# Variants of a minibinder against holo-[acyl-carrier-protein] synthase

The target was holo-[acyl-carrier-protein] synthase from the Terrabacteria group.

Target sequence: MIIGVGIDVVDIARFGETLHRTPALLDRLFTEEERGLGIASLAARFATKEALAKALGAPVGLHWTDARVVTNDDGKPSLEIGGSVQARANDLGVDSFHVSMSHDAGVASAIVIAEG

Starting binder: GKVELTDKELEEKMKQVSSLLKKAVADFKSPNFELLDFEIEKLPKSVVKIILTVLHKKDGKEIELKMTFKLSLDRFVGSGEIQSSGYINDNNQ

Structure prediction before any mutation:
């Protein structure tokens, strides 16, 4: 059963400006494993985490670092979740996610489909 | 468990995705973007292709973008784990 779908779109340059103005935001949004990535990659991961939250019904109390975007051996994205994100997924009966990210013209975007 | 869906199961999942995607587009709000429309297409092996039409509003200009996503709707059943199945598309060339 498809339980939720989320979409997000991020202007890469504006996202970079936001991180420059508020350096502590990097730590709030990303795990240590993610923080070494370039700005386009970070923007795509932010879009993915926003889409994930929307697919889970945009509840209060989700921590950004309770989700991590990882790439498998083929370079394809997937989600590792824990903590507050895992608890919400359990409440909704979500047992898997489908993730896709895209870039075009200085824009990063993502779609997340929650299934259970 | 199953890896591939029957045609009927895939069509049902596509209807569910399309309905929820329509709501997600309608609810989307951004100062810099407008989501204009989407298309959803069945591909072989339980893959769906979604084309999202986005209007990027910046500095008095509007640029229309089409962003293509491919997602496998196969799932791993009965493991109790949360996994994703998806692809990075388009401008990752």
């Amino acid at each position: 059963m498809i339980i939720g779908v989320g979409i997000d779109v991020v202007d890469i340059a504006r996202f970079g400006e936001t991180l420059h103005r508020t350096p502590a935001l990097l730590d709030r949004l990303f795990t240590e494993e993610e923080r070494g990535l370039g700005i386009a990659s970070l923007a795509a991961r932010f879009a993915t985490k926003e889409a994930l939250a929307k697919a889970l019904g945009a509840p209060v109390g989700l921590h950004w670092t309770d989700a991590r975007v990882v790439t498998n051996d083929d370079g394809k994205p997937s989600l590792e979740i824990g903590g507050s994100v895992q608890a919400r997924a359990n409440d909704l009966g979500v047992d898997s996610f489908h993730v896709s990210m895209s870039h075009d013209a200085g824009v990063a975007s993502a779609i997340v489909i929650a299934e259970g | 468990g199953k890896v591939e869906l029957t045609d009927k199961e895939l069509e049902e999942k596509m209807k569910q995705v399309s309905s929820l995607l329509k709501k997600a587009v309608a609810d989307f709000k951004s100062p810099n973007f407008e989501l204009l429309d989407f298309e959803i297409e069945k591909l072989p092996k339980s893959v769906v292709k979604i084309i999202l039409t986005v209007l990027h509003k910046k500095d008095g200009k509007e640029i229309e973008l089409k962003m293509t996503f491919k997602l496998s709707l196969d799932r791993f059943v009965g493991s109790g784990e949360i996994q994703s199945s998806g692809y990075i598309n388009d401008n990752n060339q």

All structures and outcomes described here were predicted by computation, and none was measured in an experiment.

## K13R

Binder Lys13, on the first helix, formed a salt bridge with target Glu115. With arginine there, the mutant came out ahead in the prediction and became the running best. The bridge persisted, while binder Met67 gained contact with target Ser102 and His103, and the binder's Lys70 backbone hydrogen-bonded to target Ser100. Arginine's longer reach may have let the binder settle differently.

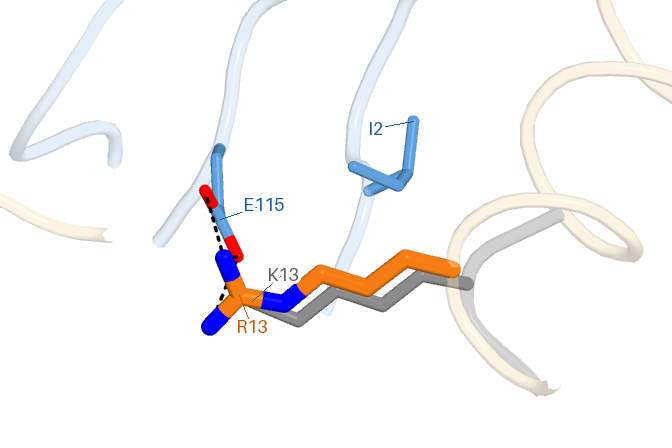
K13R beside target Ile2 and Glu115, with the old side chain gray, the new one orange and target residues blue. These views use one predicted model apiece and draw its polar contacts as dashes; a bond that most other predictions lack is treated as absent in the text.

## N32Y/F69H/K70P

In a binder loop, Asn32 hydrogen-bonded to target Arg14. On strand 4, Phe69 covered target Ser100 to Ser102 and Ser109 to Ile111, next to the Lys70 backbone bond. Computed binding fell sharply. The binder shifted, Tyr32 lacked the hydrogen bond, and His69 only grazed target Ser100. Proline, having no amide hydrogen, may have disrupted the strand, although its effect was not isolated.

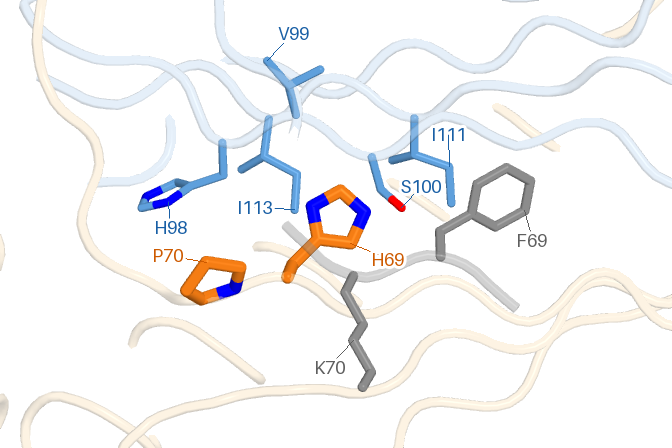
F69H and K70P near target His98 to Ser100, with the old binder overlaid on the new pose.

## L20N/F69M/N91H

These edits replaced binder Phe69, the helical Leu20 that lay against target Ile2, Gly4 and Val5, and Asn91, which met target Asp104. The mutant finished far behind in the prediction. It could not be placed reliably on the target, so no contacts explained the loss.

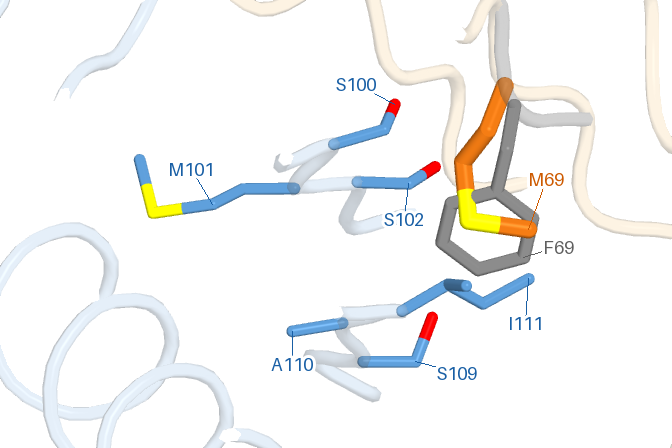
F69M overlaid on the earlier pose, near target Ser100 to Ser102 and Ser109 to Ile111.

## R13K/A24L/F69I

Binder Phe69 changed again, now with Arg13, the partner of target Glu115, and the helical Ala24, which touched target Ile7. Computed binding dropped steeply. In a shifted pose, Leu24 took over much of Phe69's site and Ile69 moved to target Val5 and Ile7. Leucine may have been too bulky for alanine's place.

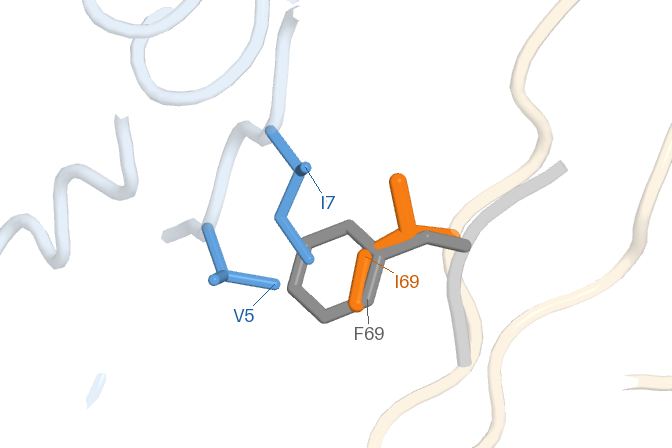
F69I near target Val5 and Ile7, with the old binder overlaid on the new pose.

## F69A

This single edit removed the binder ring that spanned the target strands bearing Ser100 and Ser109. The prediction put the mutant far behind. Ala69 reached only target Ile111, and binder Leu65 and Met67 also lost contacts, suggesting that the ring helped seat strand 4.

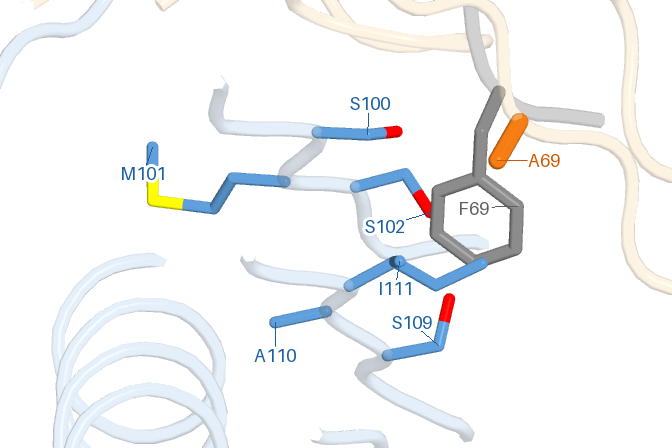
F69A with target Ser100 to Ser102 and Ser109 to Ile111.

## I88T

Binder Ile88, on strand 6, rested against target Pro77 and Met101. Threonine sent computed binding down by a large margin. The binder moved, and its Gln83 and Ser84 lost hydrogen bonds to the target backbone. A smaller, more polar side chain probably anchored this strand poorly.

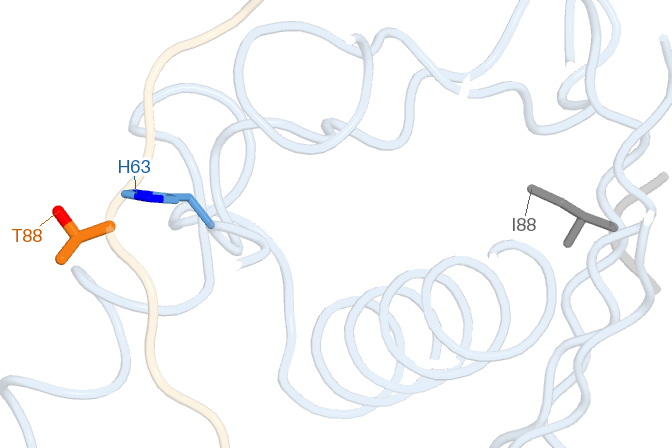
I88T near target His63, with the old binder overlaid on the new pose.

## I88Q

Glutamine next replaced the same binder isoleucine at target Pro77 and Met101. This mutant also came out far behind in the prediction. Gln88 merely brushed those residues, which suggested that the site called for a nonpolar side chain of fitting shape.

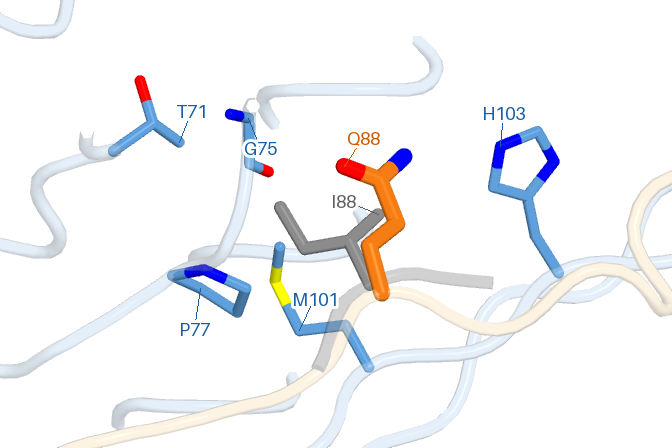
I88Q with target Gly75, Pro77, Met101 and His103.

## L65I/S72F

On binder strand 4, Leu65 touched target Val107, and the Ser72 backbone bonded to target His98. Computed binding was essentially unchanged, and the edits were not kept. The binder nevertheless docked differently, with Ile65 on target Ile2 and Val5 and Phe72 lacking a stable partner, so the tie said little about the original sites.

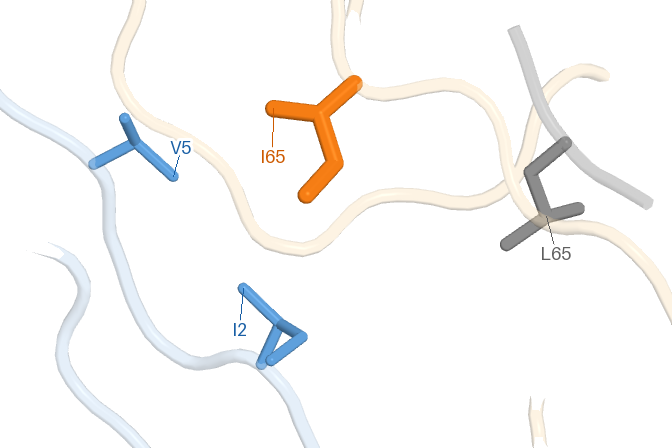
L65I near target Ile2 and Val5, with the old binder overlaid on the new pose.

## F28I/T68I/I88F

The binder's loop residue Phe28 lay on target Val9, its Thr68 skimmed target Ser102, and its Ile88 met target Pro77 and Met101. Replacing all three lowered computed binding greatly. In a different pose, Ile28 met target Ser100, Ile111 and Ile113, and Phe88 met target Gly4. The ring may not have fitted isoleucine's site, but the edits were not separated.

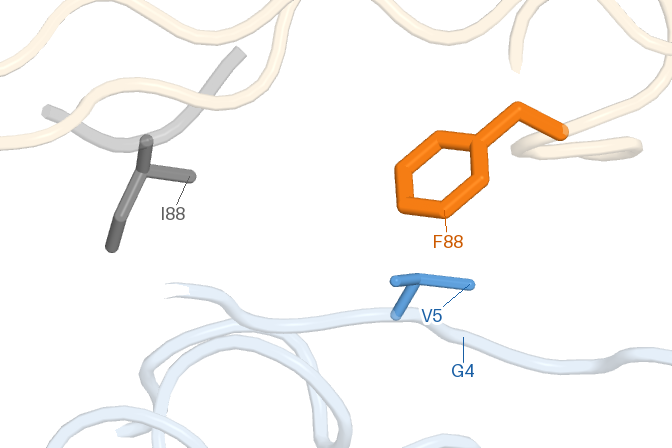
I88F near target Gly4 and Val5, with the old binder overlaid on the new pose.

## L20M

Binder Leu20, lying over target Ile2, Gly4 and Val5, became methionine. The mutant fell far behind in the prediction. Met20 kept those partners and added target Ile3, but the binder shifted and its Lys70 lost the bond to target Ser100. Leucine's compact, branched shape probably mattered as well as its hydrophobicity.

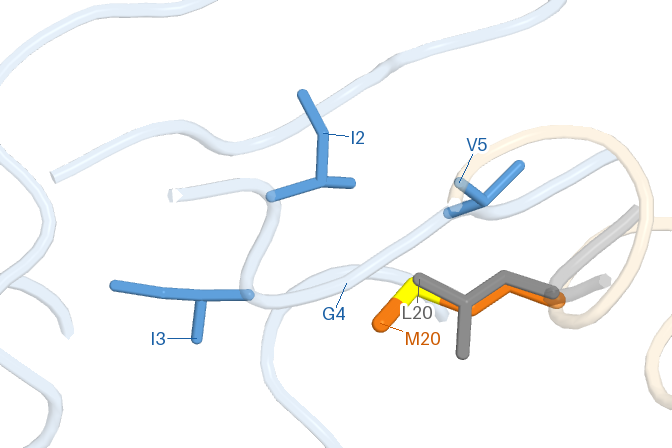
L20M with target Ile2 to Val5.

## F33V/I50M

Binder Phe33, on strand 2, covered target Val9 to Asp11 and Val107, while Ile50, on strand 3, touched target Ile111. Computed binding went down when both were replaced. The binder adopted another pose, with Val33 at target His98 and Met50 at target Ile7, perhaps because valine could not cover the ring's broad footprint.

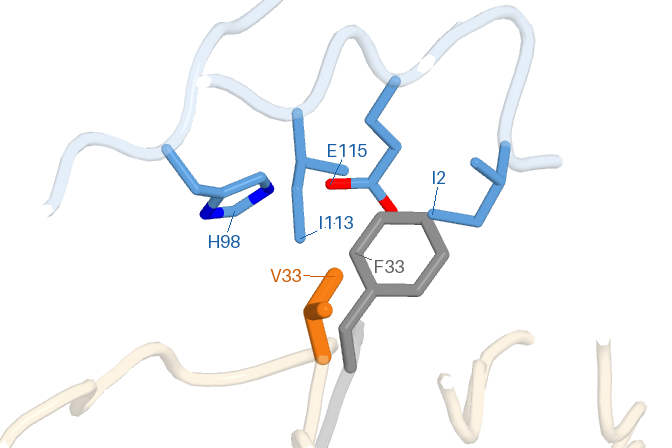
F33V near target Ile2, His98, Ile113 and Glu115, with the old binder overlaid on the new pose.

## R13K/F69H/S72A

Binder Arg13 paired with target Glu115, Phe69 covered the target's serine-rich patch, and the Ser72 backbone bonded to target His98. The triple mutant came out ahead in the prediction, and all three edits were carried forward.

Lys13 and Ala72 preserved the earlier interactions. His69 retained the ring's packing and added hydrogen bonds to target Ser100 and Ser109, plausibly because imidazole offered both a flat face and partners for hydroxyl groups. No edit was isolated here, but the result suggested that histidine's earlier poor showing reflected the accompanying N32Y or K70P.

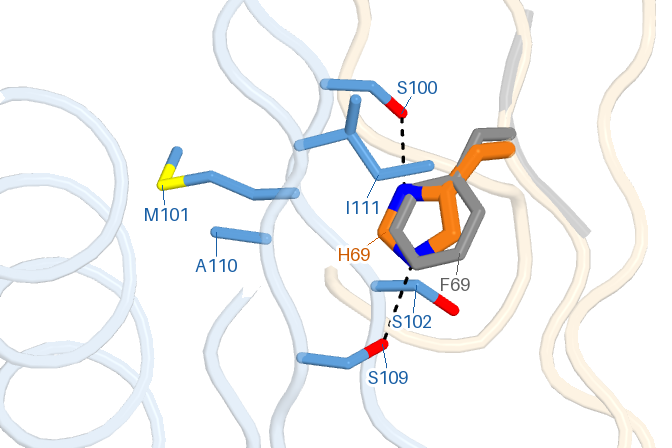
F69H with target Ser100 to Ser102 and Ser109 to Ile111.

## L21S/N32E/L65R

The binder's helical Leu21 touched target Val5 and Ile7, its Asn32 bonded to target Arg14, and its Leu65 met target Ala105 and Val107. The mutant drew level in the prediction, leaving the running best in place. Glu32 formed a salt bridge with target Arg14 but sat near the like-charged target Asp11. Any gain may have been offset by that repulsion and by the sparser packing of Ser21 and Arg65.

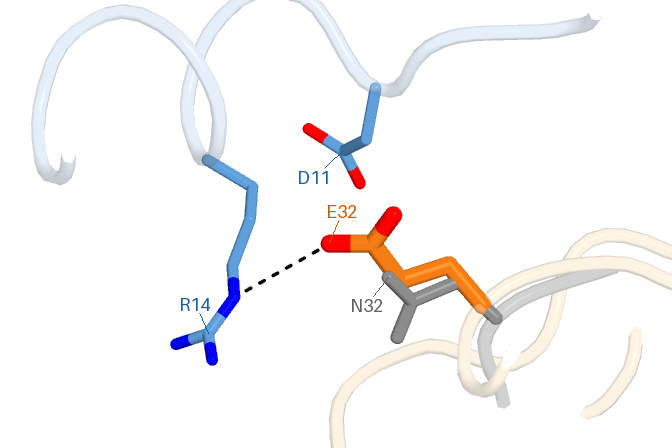
N32E with target Asp11 and Arg14.

## H56Y/H69S/K70S

Each replaced binder residue formed hydrogen bonds: His56 on strand 3 to target Asp11, His69 to target Ser100 and Ser109, and the Lys70 backbone to target Ser100. Computed binding plunged, and no dependable pose emerged. Losing the ring at position 69 may have contributed, as with F69A.

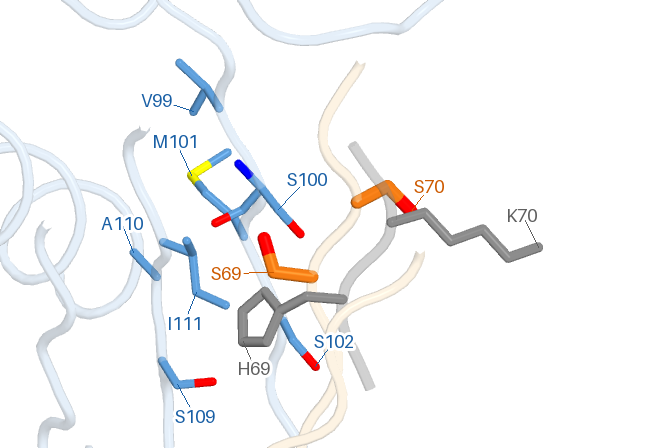
H69S and K70S overlaid on the earlier pose, near target Val99 to Ser102 and Ser109 to Ile111.

## F28Y/D74V

Both edits lay in binder loops, where Phe28 rested on target Val9 and Asp74 lightly contacted target His98 and Glu115. Computed binding went up, making this mutant the running best. Tyr28 kept the packing and hydrogen-bonded to the target's Val9 backbone, while binder Asp90 and Asn91 gained bonds to target His103. Val74 stayed peripheral but removed a negative charge near target Glu115, so either edit could have helped.

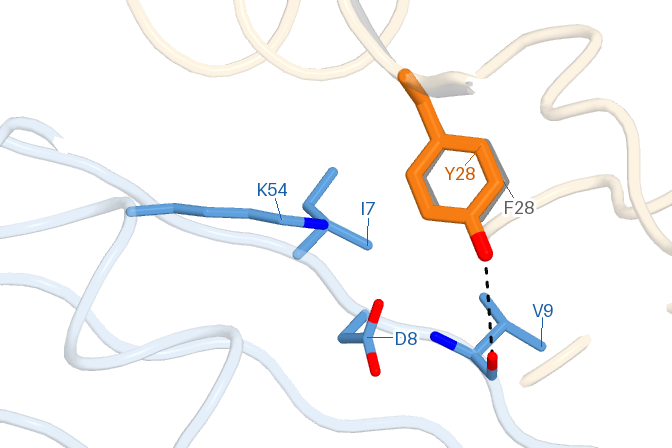
F28Y with target Ile7, Asp8, Val9 and Lys54.

## V74S/S85F/D90T

Binder Val74 skimmed target His98 and Glu115. On strand 6, Ser85 paired with the backbone of target Phe97 and Val99, and Asp90 bonded to target His103. The mutant came out behind in the prediction. Phe85 preserved the pairing, but Thr90 lost its hydrogen bond and binder Asn89 lost one to target Ser102, possibly loosening the strand's end.

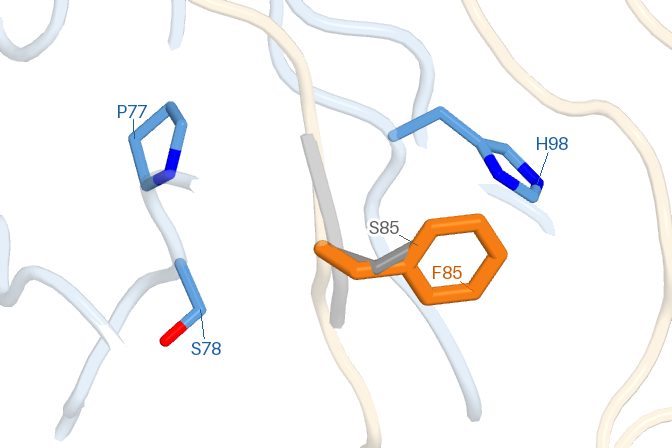
S85F with target Pro77, Ser78 and His98.

## The resulting design: F28Y/F69H/S72A/D74V

The best design overall came from the F28Y/D74V mutant and stood far ahead of the start in the prediction, with a confidently modelled interface. It retained F69H and S72A, and position 13 had returned to lysine.

Final binder: GKVELTDKELEEKMKQVSSLLKKAVADYKSPNFELLDFEIEKLPKSVVKIILTVLHKKDGKEIELKMTHKLALVRFVGSGEIQSSGYINDNNQ

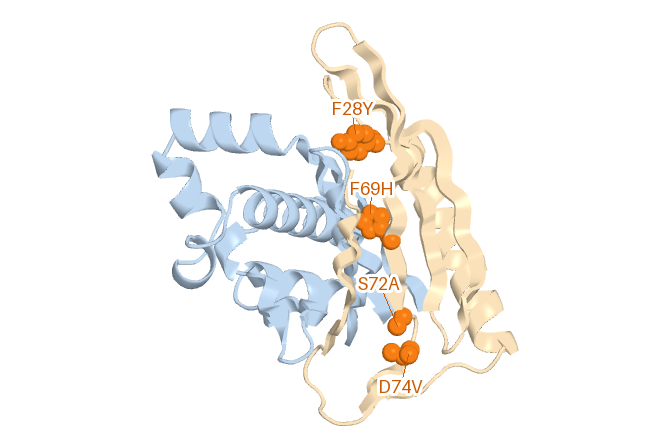
The whole final complex, with the target pale blue, the binder pale orange and side chains that differ from the start as orange spheres.

The predictions favored a binder that covered the target's strands with closely fitted nonpolar side chains: Leu20 over target Ile2, Gly4 and Val5, Ile88 against target Pro77 and Met101, and probably Phe33 over target Val9 to Asp11. Binder position 69 appeared to need a ring, and the best design used histidine to bond with target Ser100 and Ser109. That design likewise combined packing and hydrogen bonding at Tyr28, kept a positive charge at position 13 facing target Glu115, and made backbone hydrogen bonds along binder strands 4 and 6.

The predictions disfavored alanine at binder position 69, polar residues at 88 and even the conservative methionine at 20. Less certainly, because they were tried only alongside other edits, proline at 70, added bulk at 24 or 88 and the loss of Asp90 also appeared best avoided.